# Side-chain swaps in an antibody Fv against a YdhG-like protein

The target is a bacterial YdhG-like domain-containing protein.

Target sequence (residues cited without a prefix): MNQDLQEYINTYGADIQNLFTELRKLIFQSVSTEIDKELWAKLPSFYVGKNFIRIIPFKDHINIEASAIMEHKKELDNFKLTPRGMLQLYAHQAIPYNVLQTILKKTLAG

Starting Fv (heavy chain H:, light chain L:, each numbered sequentially): VH: QVQLKESGPGLVAPSQSLSITCTVSGFSLTSYAVNWIRQPPGKGLEWLGMIHSDGSTDYNSALKSRLSITKDNSKSQVFLKMNSLQTDDTARYYCARSLGPGPLKYIFEYWGQGTLVTVSA VL: DIQMTQTTSSLSASLGDRVTISCRASHDINNELNWYQQKPDGTLKLLIYYADVLNSGVPSRFSGSGSGTDYSLTISNLEQEDVATYFCQQGDVDPLTFGGGTKLEIK

Co-folded model of the target and the binder:
């Protein structure tokens, strides 16, 4: 993990750090190719070429930016989506691993 | 070094059209969105619209019927046109580059100095 | 449209003070809240994005906080260069909208 990214995430509570760690694992598991970089504008941002996933932590939740989220909106009925199409995951919610992995693979494949 | 600079007409008569050019350097218009924002004298900021890296546009719905934003990627220029000017369109007009792709497009990282446009008979 | 309200239009403080500037959105903006500084000559600068992320090159005495509809900018240890007008802006929905600004003066 990039050291600047680790320092940034360490400023958040343990529940958000744990959620971020699980999401990062899932992102790396969702590609067969190398992640080019993990940061943009101080934010966790995982790139394969021009395709990217952005993870934006807050005090009690994480927003996920991925281009394929809106295509799977119906499968995410139990979660809040922002008007900009970001998925909100609260620290106490179960991660929707199956649909999220599909979204991540599709987003990073282009 | 990222820079943006607005160039406009200064004085325009009512009912005429405004044309302002934003000349950019230090980045490619194919990689970043550019926004237009105005500020009437002594007042706050109003977002006018955005041209995306791919050339698509979004406009403030209150002004959409009068606005056109275009660009020339090879000349590093973004153009604002506003029709049917009235005196309350008097403002300093700014262009601004986005912070990055996706929802970072709505965050204005670098601003031009602004150009004053006065609409007066 | 989302209305952004900065109820304090003008604020006066002393060098070294800590001040807090408030910004309220009419609807939840999902932490899509940015802060800008406008110097007296009209130049604008991004300070903070996503409510609390400090932009590169901005002094650490600036900080942001908030969520939902209520946000704030805090400036600790005020310096003369902080004389400016501060605007909040939401990025959650079009049209992008700004607060009315808070003018900070040092007495």
């Amino acid at each position: 993990m990039n050291q600047d990214l680790q320092e940034y995430i360490n400023t958040y509570g343990a529940d958000i750090q744990n959620l971020f760690t699980e999401l990062r694992k899932l992102i790396f598991q969702s590609v067969s190719t190398e992640i080019d970089k993990e940061l943009w504008a101080k934010l966790p941002s995982f790139y394969v070429g021009k395709n990217f996933i952005r993870i934006i932590p807050f005090k009690d939740h994480i927003n996920i930016e991925a281009s394929a989220i809106m295509e799977h909106k119906k499968e995410l009925d139990n979660f809040k989506l922002t008007p900009r199409g970001m998925l909100q995951l609260y620290a106490h919610q179960a991660i929707p691993y199956n649909v999220l992995q599909t979204i991540l693979k599709k987003t990073l494949a282009g | 070094q990222v820079q943006l600079k607005e160039s406009g007409p200064g004085l325009v008569a009512p009912s005429q059209s405004l044309s302002i050019t934003c000349t950019v350097s230090g980045f490619s218009l194919t990689s970043y969105a550019v926004n237009w924002i105005r500020q009437p004298p002594g007042k706050g900021l109003e977002w006018l619209g955005m041209i995306h890296s791919d050339g698509s546009t979004d406009y403030n719905s209150a002004l959409k019927s009068r606005l056109s934003i275009t660009k020339d990627n090879s000349k590093s220029q973004v153009f604002l046109k506003m029709n049917s000017l009235q005196t309350d369109d008097t403002a300093r007009y700014y262009c601004a580059r986005s912070l990055g792709p996706g929802p970072l497009k709505y965050i204005f990282e670098y601003w031009g100095q602004g150009t004053l446009v006065t609409v007066s008979a | 449209d989302i209305q952004m309200t900065q109820t304090t239009s003008s604020l006066s403080a002393s060098l070294g003070d800590r001040v807090t500037i408030s910004c309220r959105a009419s609807h939840d903006i999902n932490n899509e809240l940015n802060w800008y500084q406008q110097k007296p000559d009209g130049t604008l600068k991004l300070l903070i994005y996503y409510a609390d992320v400090l932009n590169s090159g901005v002094p650490s005495r600036f900080s942001g906080s908030g969520s939902g509809t209520d946000y704030s900018l805090t400036i600790s240890n005020l310096e003369q260069e902080d004389v400016a007008t501060y605007f909040c802006q939401q990025g959650d929905v079009d049209p992008l909208t700004f607060g009315g600004g808070t003018k900070l003066e040092i007495k």

All structures and effects described here are computed, with outcomes taken from scoring modelled interfaces rather than from experiment.

## 1. H:L104M

Replacing H:Leu104 in CDR-H3 with methionine is predicted to be deleterious, and leucine stays. The leucine rests against Trp40 and Arg54 of the target. Methionine keeps these partners and also reaches Ala41 and Leu43, but L:Tyr49 loses its contact with Leu43, and the backbone hydrogen bond from H:Leu99 to Trp40 disappears. The longer side chain seems to gain its reach at the expense of its neighbours.

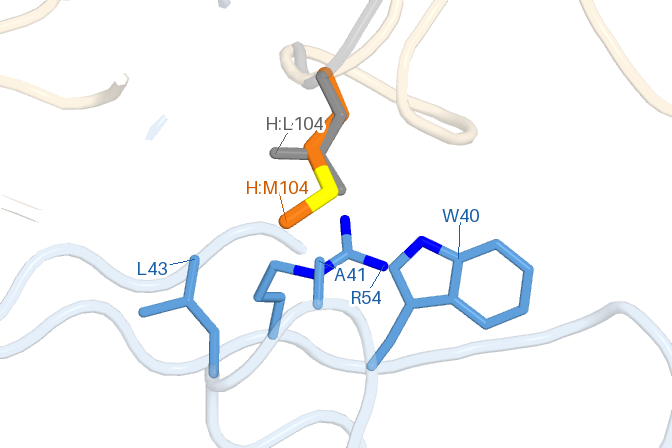
H:L104M with target residues Trp40, Ala41, Leu43 and Arg54 in blue, the old side chain in gray and the new one in orange. Here and below, any dashes link polar atoms that lie close in one sampled model; the text counts only contacts that most of the models share.

## 2. L:Y50G

With glycine in place of L:Tyr50 in CDR-L2, the mutant scores far below the starting design and is dropped. The tyrosine ring lies on the target's Leu43 and Ile56, a hydrophobic patch that glycine has no side chain to cover. The mutant cannot be placed on the target with confidence, so its contacts are unknown, but losing that cover is a likely cause.

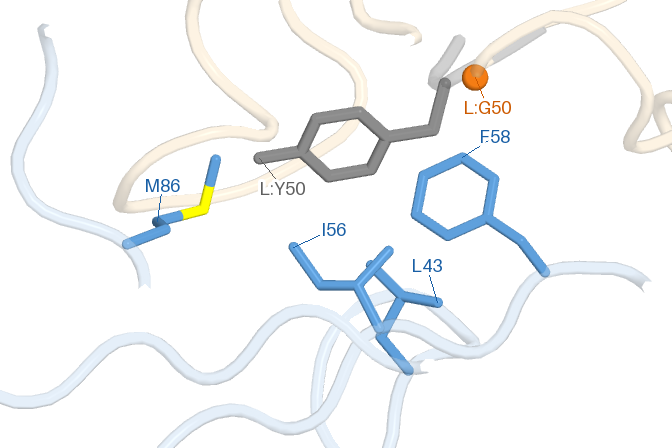
L:Y50G beside target residues Leu43, Ile56, Phe58 and Met86.

## 3. H:G102I

The modelled interface deteriorates when H:Gly102 in CDR-H3 becomes isoleucine, so the swap is not kept. Glycine only grazes Phe52 and Glu65. Isoleucine settles against Phe52, as H:Pro103 now does too, but H:Pro101 comes off that ring. At Trp40, the packing of H:Tyr32 and the backbone hydrogen bond of H:Leu99 are lost. This suggests that the loop has to shift to accommodate a bulky side chain.

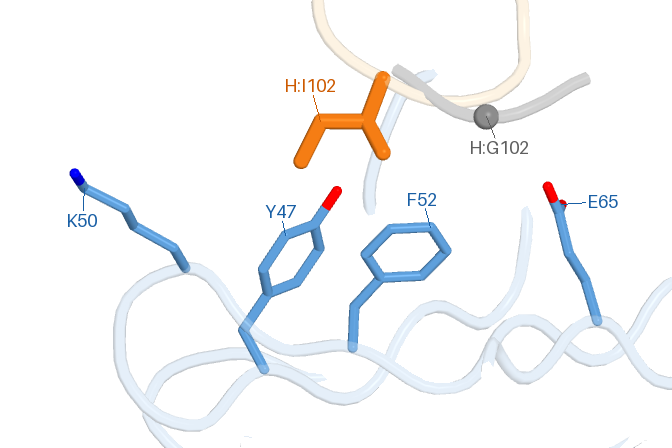
H:G102I with target residues Tyr47, Lys50, Phe52 and Glu65.

## 4. L:N30V

Predicted affinity falls sharply when valine replaces L:Asn30 in CDR-L1, and the starting design remains the best so far. Asparagine forms a hydrogen bond with Lys80 and sits against Thr82. Valine is similar in size but has no polar group to offer the lysine, which may account for some of the loss. No reliable binding mode emerges for the mutant, so this cannot be checked against its contacts.

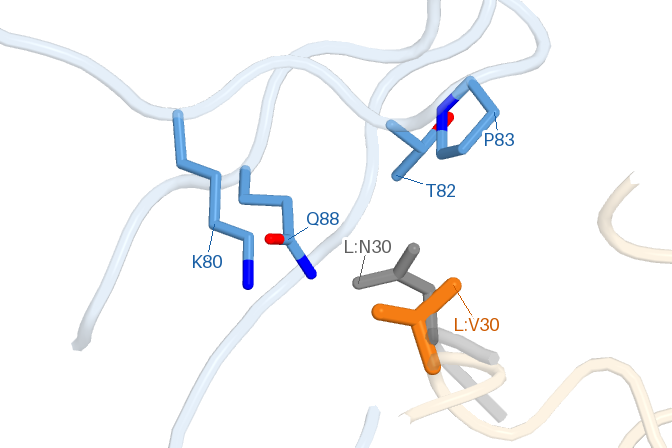
L:N30V near target residues Lys80, Thr82, Pro83 and Gln88.

## 5. L:L96F

Swapping L:Leu96 in CDR-L3 for phenylalanine is predicted to be strongly deleterious, and leucine is retained. The leucine makes only glancing contact with Arg84, and the mutant complex is too uncertain to interpret. One possibility is that the larger, rigid ring crowds the site where L:Gly91, L:Asp92, L:Asp94 and H:Tyr106 hold this arginine. A residue with little target contact is not necessarily free to change.

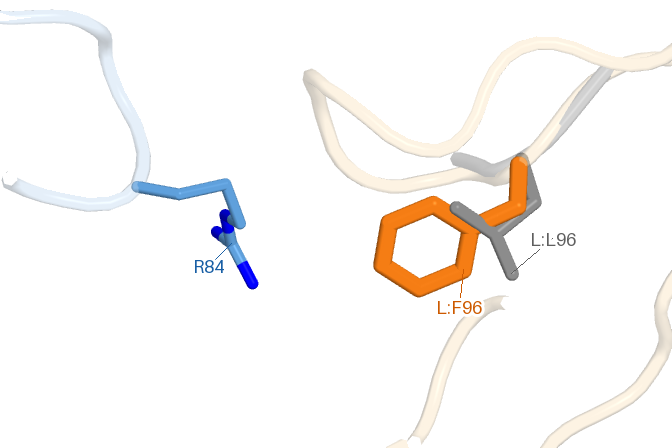
L:L96F next to the target's Arg84.

## 6. H:Y106D

Aspartate in place of H:Tyr106 in CDR-H3 is predicted to be neutral and is not adopted. Tyrosine both lies against Arg84 and hydrogen-bonds to it. Aspartate instead forms a salt bridge with the positively charged arginine, while the backbone hydrogen bond between L:Asp92 and Arg84 is lost. The new charge pairing appears roughly to repay what is given up.

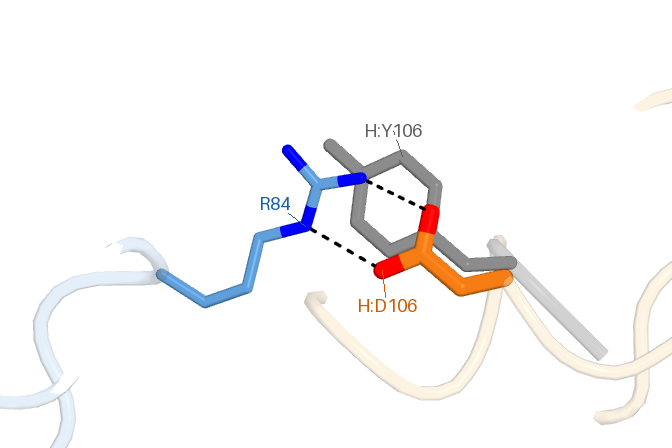
H:Y106D with the target's Arg84.

## 7. H:Y106G

Cutting the same H:Tyr106 back to glycine gives a mutant that is far inferior by the score, so tyrosine stays. Its position on the target cannot be predicted reliably. Glycine offers Arg84 neither the ring and hydroxyl of tyrosine nor the charge of aspartate. Together, the swaps here suggest that the position needs a side chain that engages the arginine, with some freedom in how it does so.

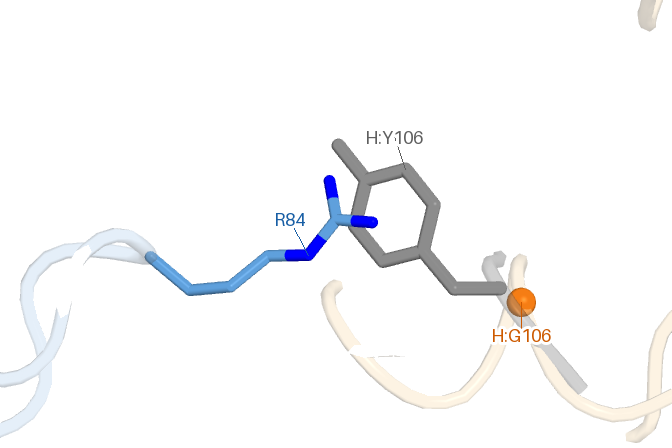
H:Y106G with the target's Arg84.

## 8. L:N31E

Predicted affinity rises when L:Asn31 in CDR-L1 becomes glutamate, and this mutant is carried forward as the best design so far. Asparagine leans on Phe58. Glutamate preserves that contact and adds a hydrogen bond to His61. Its extra methylene probably brings the carboxylate, a good hydrogen-bond acceptor, within reach of the histidine without disturbing existing contacts.

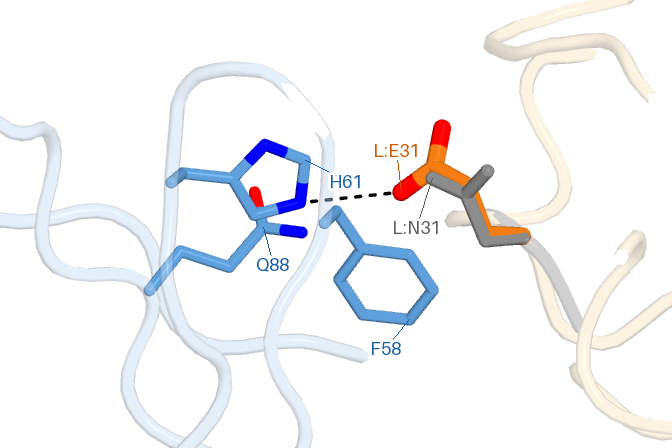
L:N31E among target residues Phe58, His61 and Gln88.

## 9. L:N30V on the L:N31E background

Valine again replaces L:Asn30, now beside L:Glu31, and the mutant scores below the best design so far. Valine still rests on Thr82, but the hydrogen bond to Lys80 is gone, so asparagine is kept. The penalty is smaller than in mutant 4, perhaps because L:Glu31 helps anchor the loop. Both results point to a preference for a polar partner for Lys80.

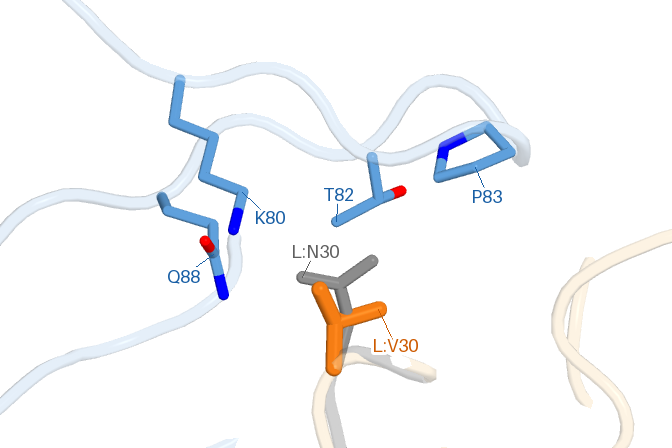
L:N30V with target residues Lys80, Thr82, Pro83 and Gln88.

## 10. L:D94W

The modelled interface deteriorates greatly with tryptophan in place of L:Asp94 in CDR-L3, and the swap is discarded. Aspartate forms a salt bridge with Arg84, whereas tryptophan only brushes it. H:Tyr106 also loses its hydrogen bond to the arginine. An indole can stack on a guanidinium group in principle, but here it appears to be no substitute for the negative charge.

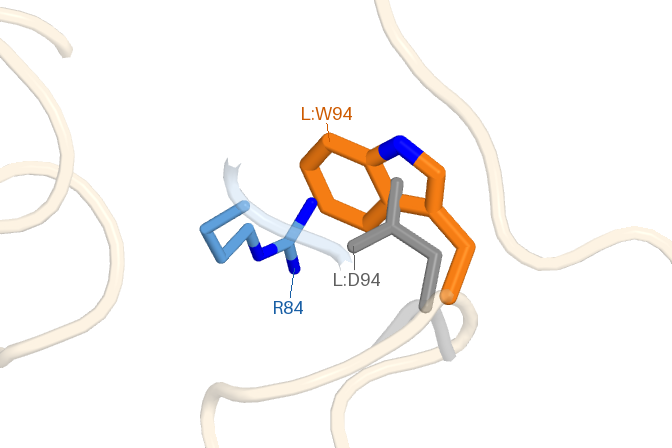
L:D94W beside the target's Arg84.

## 11. L:D94I

Changing L:Asp94 to isoleucine also scores far below the best design so far, so aspartate remains. Isoleucine makes no persistent contact with the target. The salt bridge is lost, along with the hydrogen bond from H:Tyr106 to Arg84 and the backbone bond from H:Leu99 to Trp40. Since aromatic and aliphatic replacements both fare badly, the missing carboxylate is the likely common cause. It may also hold Arg84 in position for H:Tyr106.

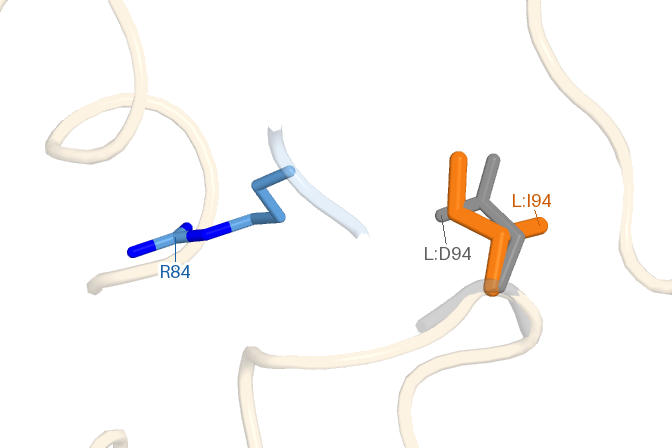
L:D94I beside the target's Arg84.

## 12. L:S56A

Predicted affinity is essentially unchanged when alanine replaces L:Ser56 in CDR-L2, and the swap is not carried forward. Serine and alanine each just skim Lys42, and no other contacts change. The serine hydroxyl seems to contribute little at this edge of the interface.

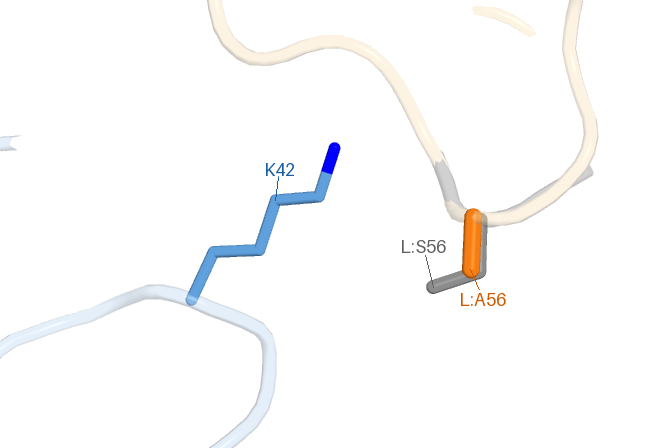
L:S56A near the target's Lys42.

## 13. H:P101V

The mutant with valine for H:Pro101 in CDR-H3 is inferior by the score and is set aside. In the best design so far, proline nestles against Trp40 and Phe52, and its backbone hydrogen-bonds to Arg54. Valine keeps only the Phe52 contact, and H:Leu104 also parts from Trp40. The proline ring restricts the backbone, so it probably shapes the loop as well as presenting a compact surface to the aromatic rings.

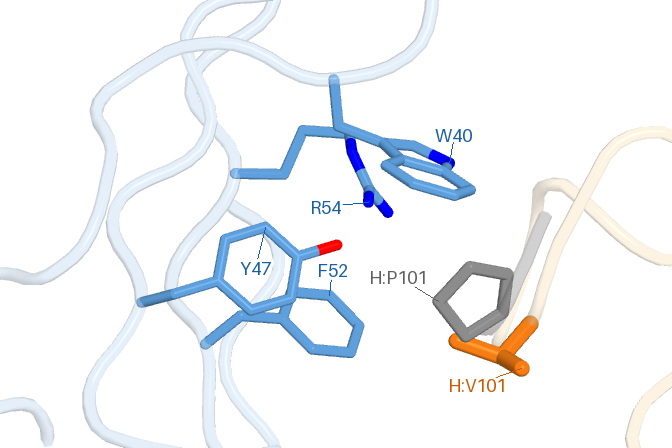
H:P101V among target residues Trp40, Tyr47, Phe52 and Arg54.

## 14. H:L99Y

Tyrosine in place of H:Leu99 in CDR-H3 is predicted to be highly deleterious, so leucine stays. The leucine touches Ala41 and forms a backbone hydrogen bond with Trp40. Tyrosine presses against both residues but loses that bond. H:Tyr32 also separates from Trp40, L:Tyr49 no longer packs against Ala41, and the backbone bond from H:Pro101 to Arg84 breaks. The larger ring may wedge apart a region that already fits closely.

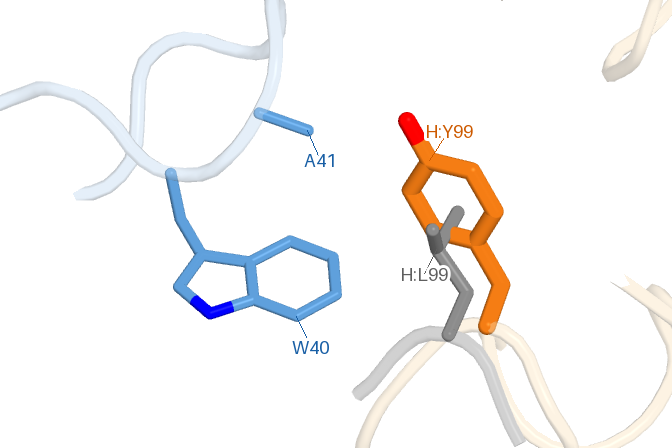
H:L99Y with target residues Trp40 and Ala41.

## 15. L:E32D

Shortening L:Glu32 in CDR-L1 to aspartate is predicted to be beneficial, making L:N31E + L:E32D the best design so far. Glutamate lies against Met86, whereas aspartate has no lasting contact with the target, so the contacts do not explain the gain. Conceivably the shorter side chain keeps its charge clear of the nonpolar methionine, but that is conjecture.

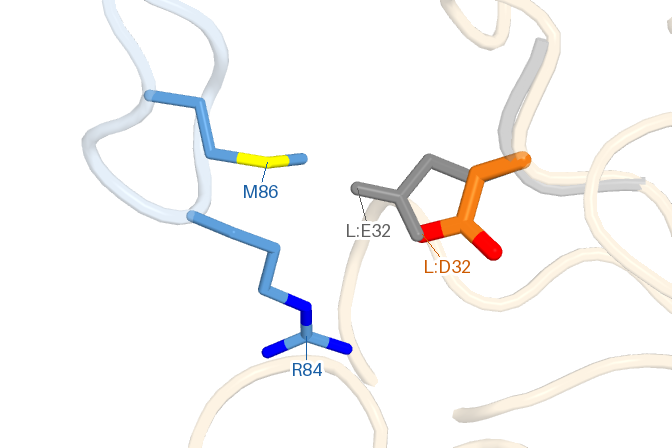
L:E32D near target residues Arg84 and Met86.

## 16. H:P103L

The modelled interface improves when H:Pro103 in CDR-H3 becomes leucine, and the swap joins the best design so far. Proline contacts Glu65, Arg84 and Met86. Leucine retains these partners and adds a backbone hydrogen bond to Glu65. Unlike proline, leucine has a backbone NH available as a donor, which plausibly explains the gain, although a better side-chain fit could also contribute.

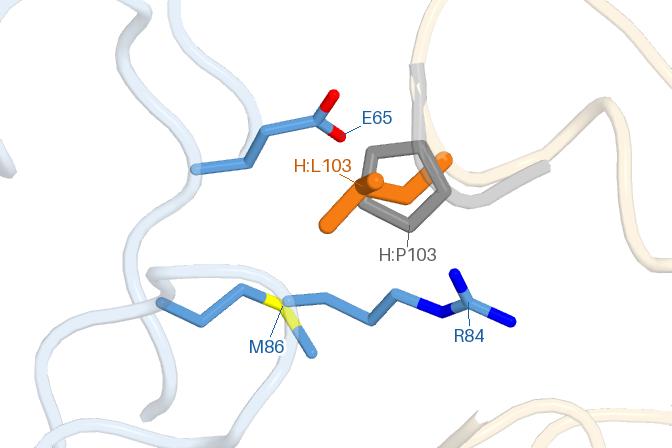
H:P103L among target residues Glu65, Arg84 and Met86.

## 17. H:G102R

With arginine replacing H:Gly102 in CDR-H3, predicted affinity falls, and glycine is retained. Where glycine has only marginal contact with Phe52 and Glu65, arginine lies against both and hydrogen-bonds to the Phe52 backbone. However, neighbouring H:Pro101 loses its backbone bond to Arg54. As with isoleucine here, the added contacts seem not to make up for disturbing the loop.

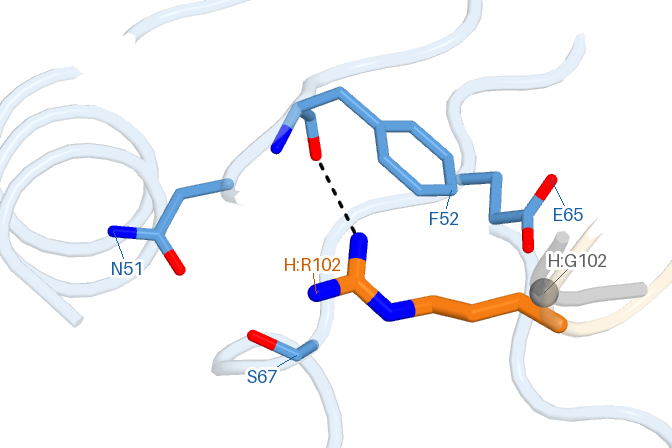
H:G102R with target residues Asn51, Phe52, Glu65 and Ser67.

## The resulting design

The best design overall is H:P103L + L:N31E + L:E32D, from mutant 16. It scores far above the starting Fv, and its interface is predicted with confidence.

Final sequence: VH: QVQLKESGPGLVAPSQSLSITCTVSGFSLTSYAVNWIRQPPGKGLEWLGMIHSDGSTDYNSALKSRLSITKDNSKSQVFLKMNSLQTDDTARYYCARSLGPGLLKYIFEYWGQGTLVTVSA VL: DIQMTQTTSSLSASLGDRVTISCRASHDINEDLNWYQQKPDGTLKLLIYYADVLNSGVPSRFSGSGSGTDYSLTISNLEQEDVATYFCQQGDVDPLTFGGGTKLEIK

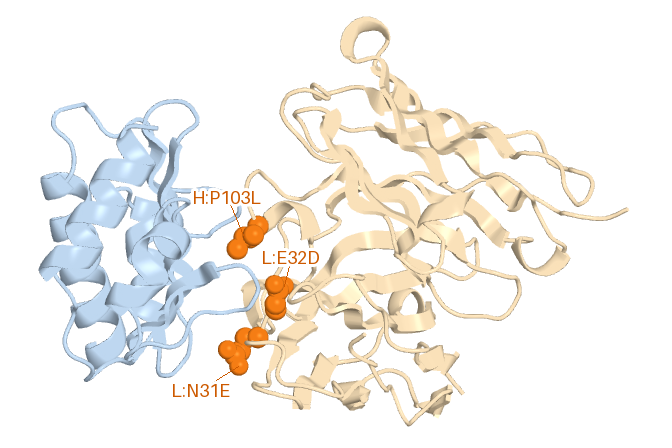
The final complex, with the target in pale blue, the binder in pale orange and the side chains changed by H:P103L + L:N31E + L:E32D as orange spheres.

## What the predictions favor against this target

The predictions favor a binder that surrounds the target's Arg84. This calls for a carboxylate at L:94, backbone hydrogen bonds from L:Gly91 and L:Asp92, and a side chain at H:106 that engages the arginine, with tyrosine and aspartate scoring about equally.

Along Trp40, Phe52, Arg54 and Glu65, they favor a CDR-H3 that combines close nonpolar packing with backbone hydrogen bonds: leucine at H:99, H:103 and H:104, proline at H:101 and glycine at H:102. In the light chain, they favor tyrosine at L:50 over Leu43, Ile56 and Phe58, asparagine at L:30 for Lys80, glutamate at L:31 to reach His61, and the shorter aspartate at L:32.

The swaps to avoid, by these predictions, are those that strip L:Tyr50 or H:Tyr106 to glycine, replace the polar partners of Lys80 and Arg84 with hydrophobic residues, or add bulk or length at H:99, H:102, H:104 or L:96. In CDR-H3 especially, extra side-chain contacts score poorly when they come at the cost of the loop's existing backbone hydrogen bonds.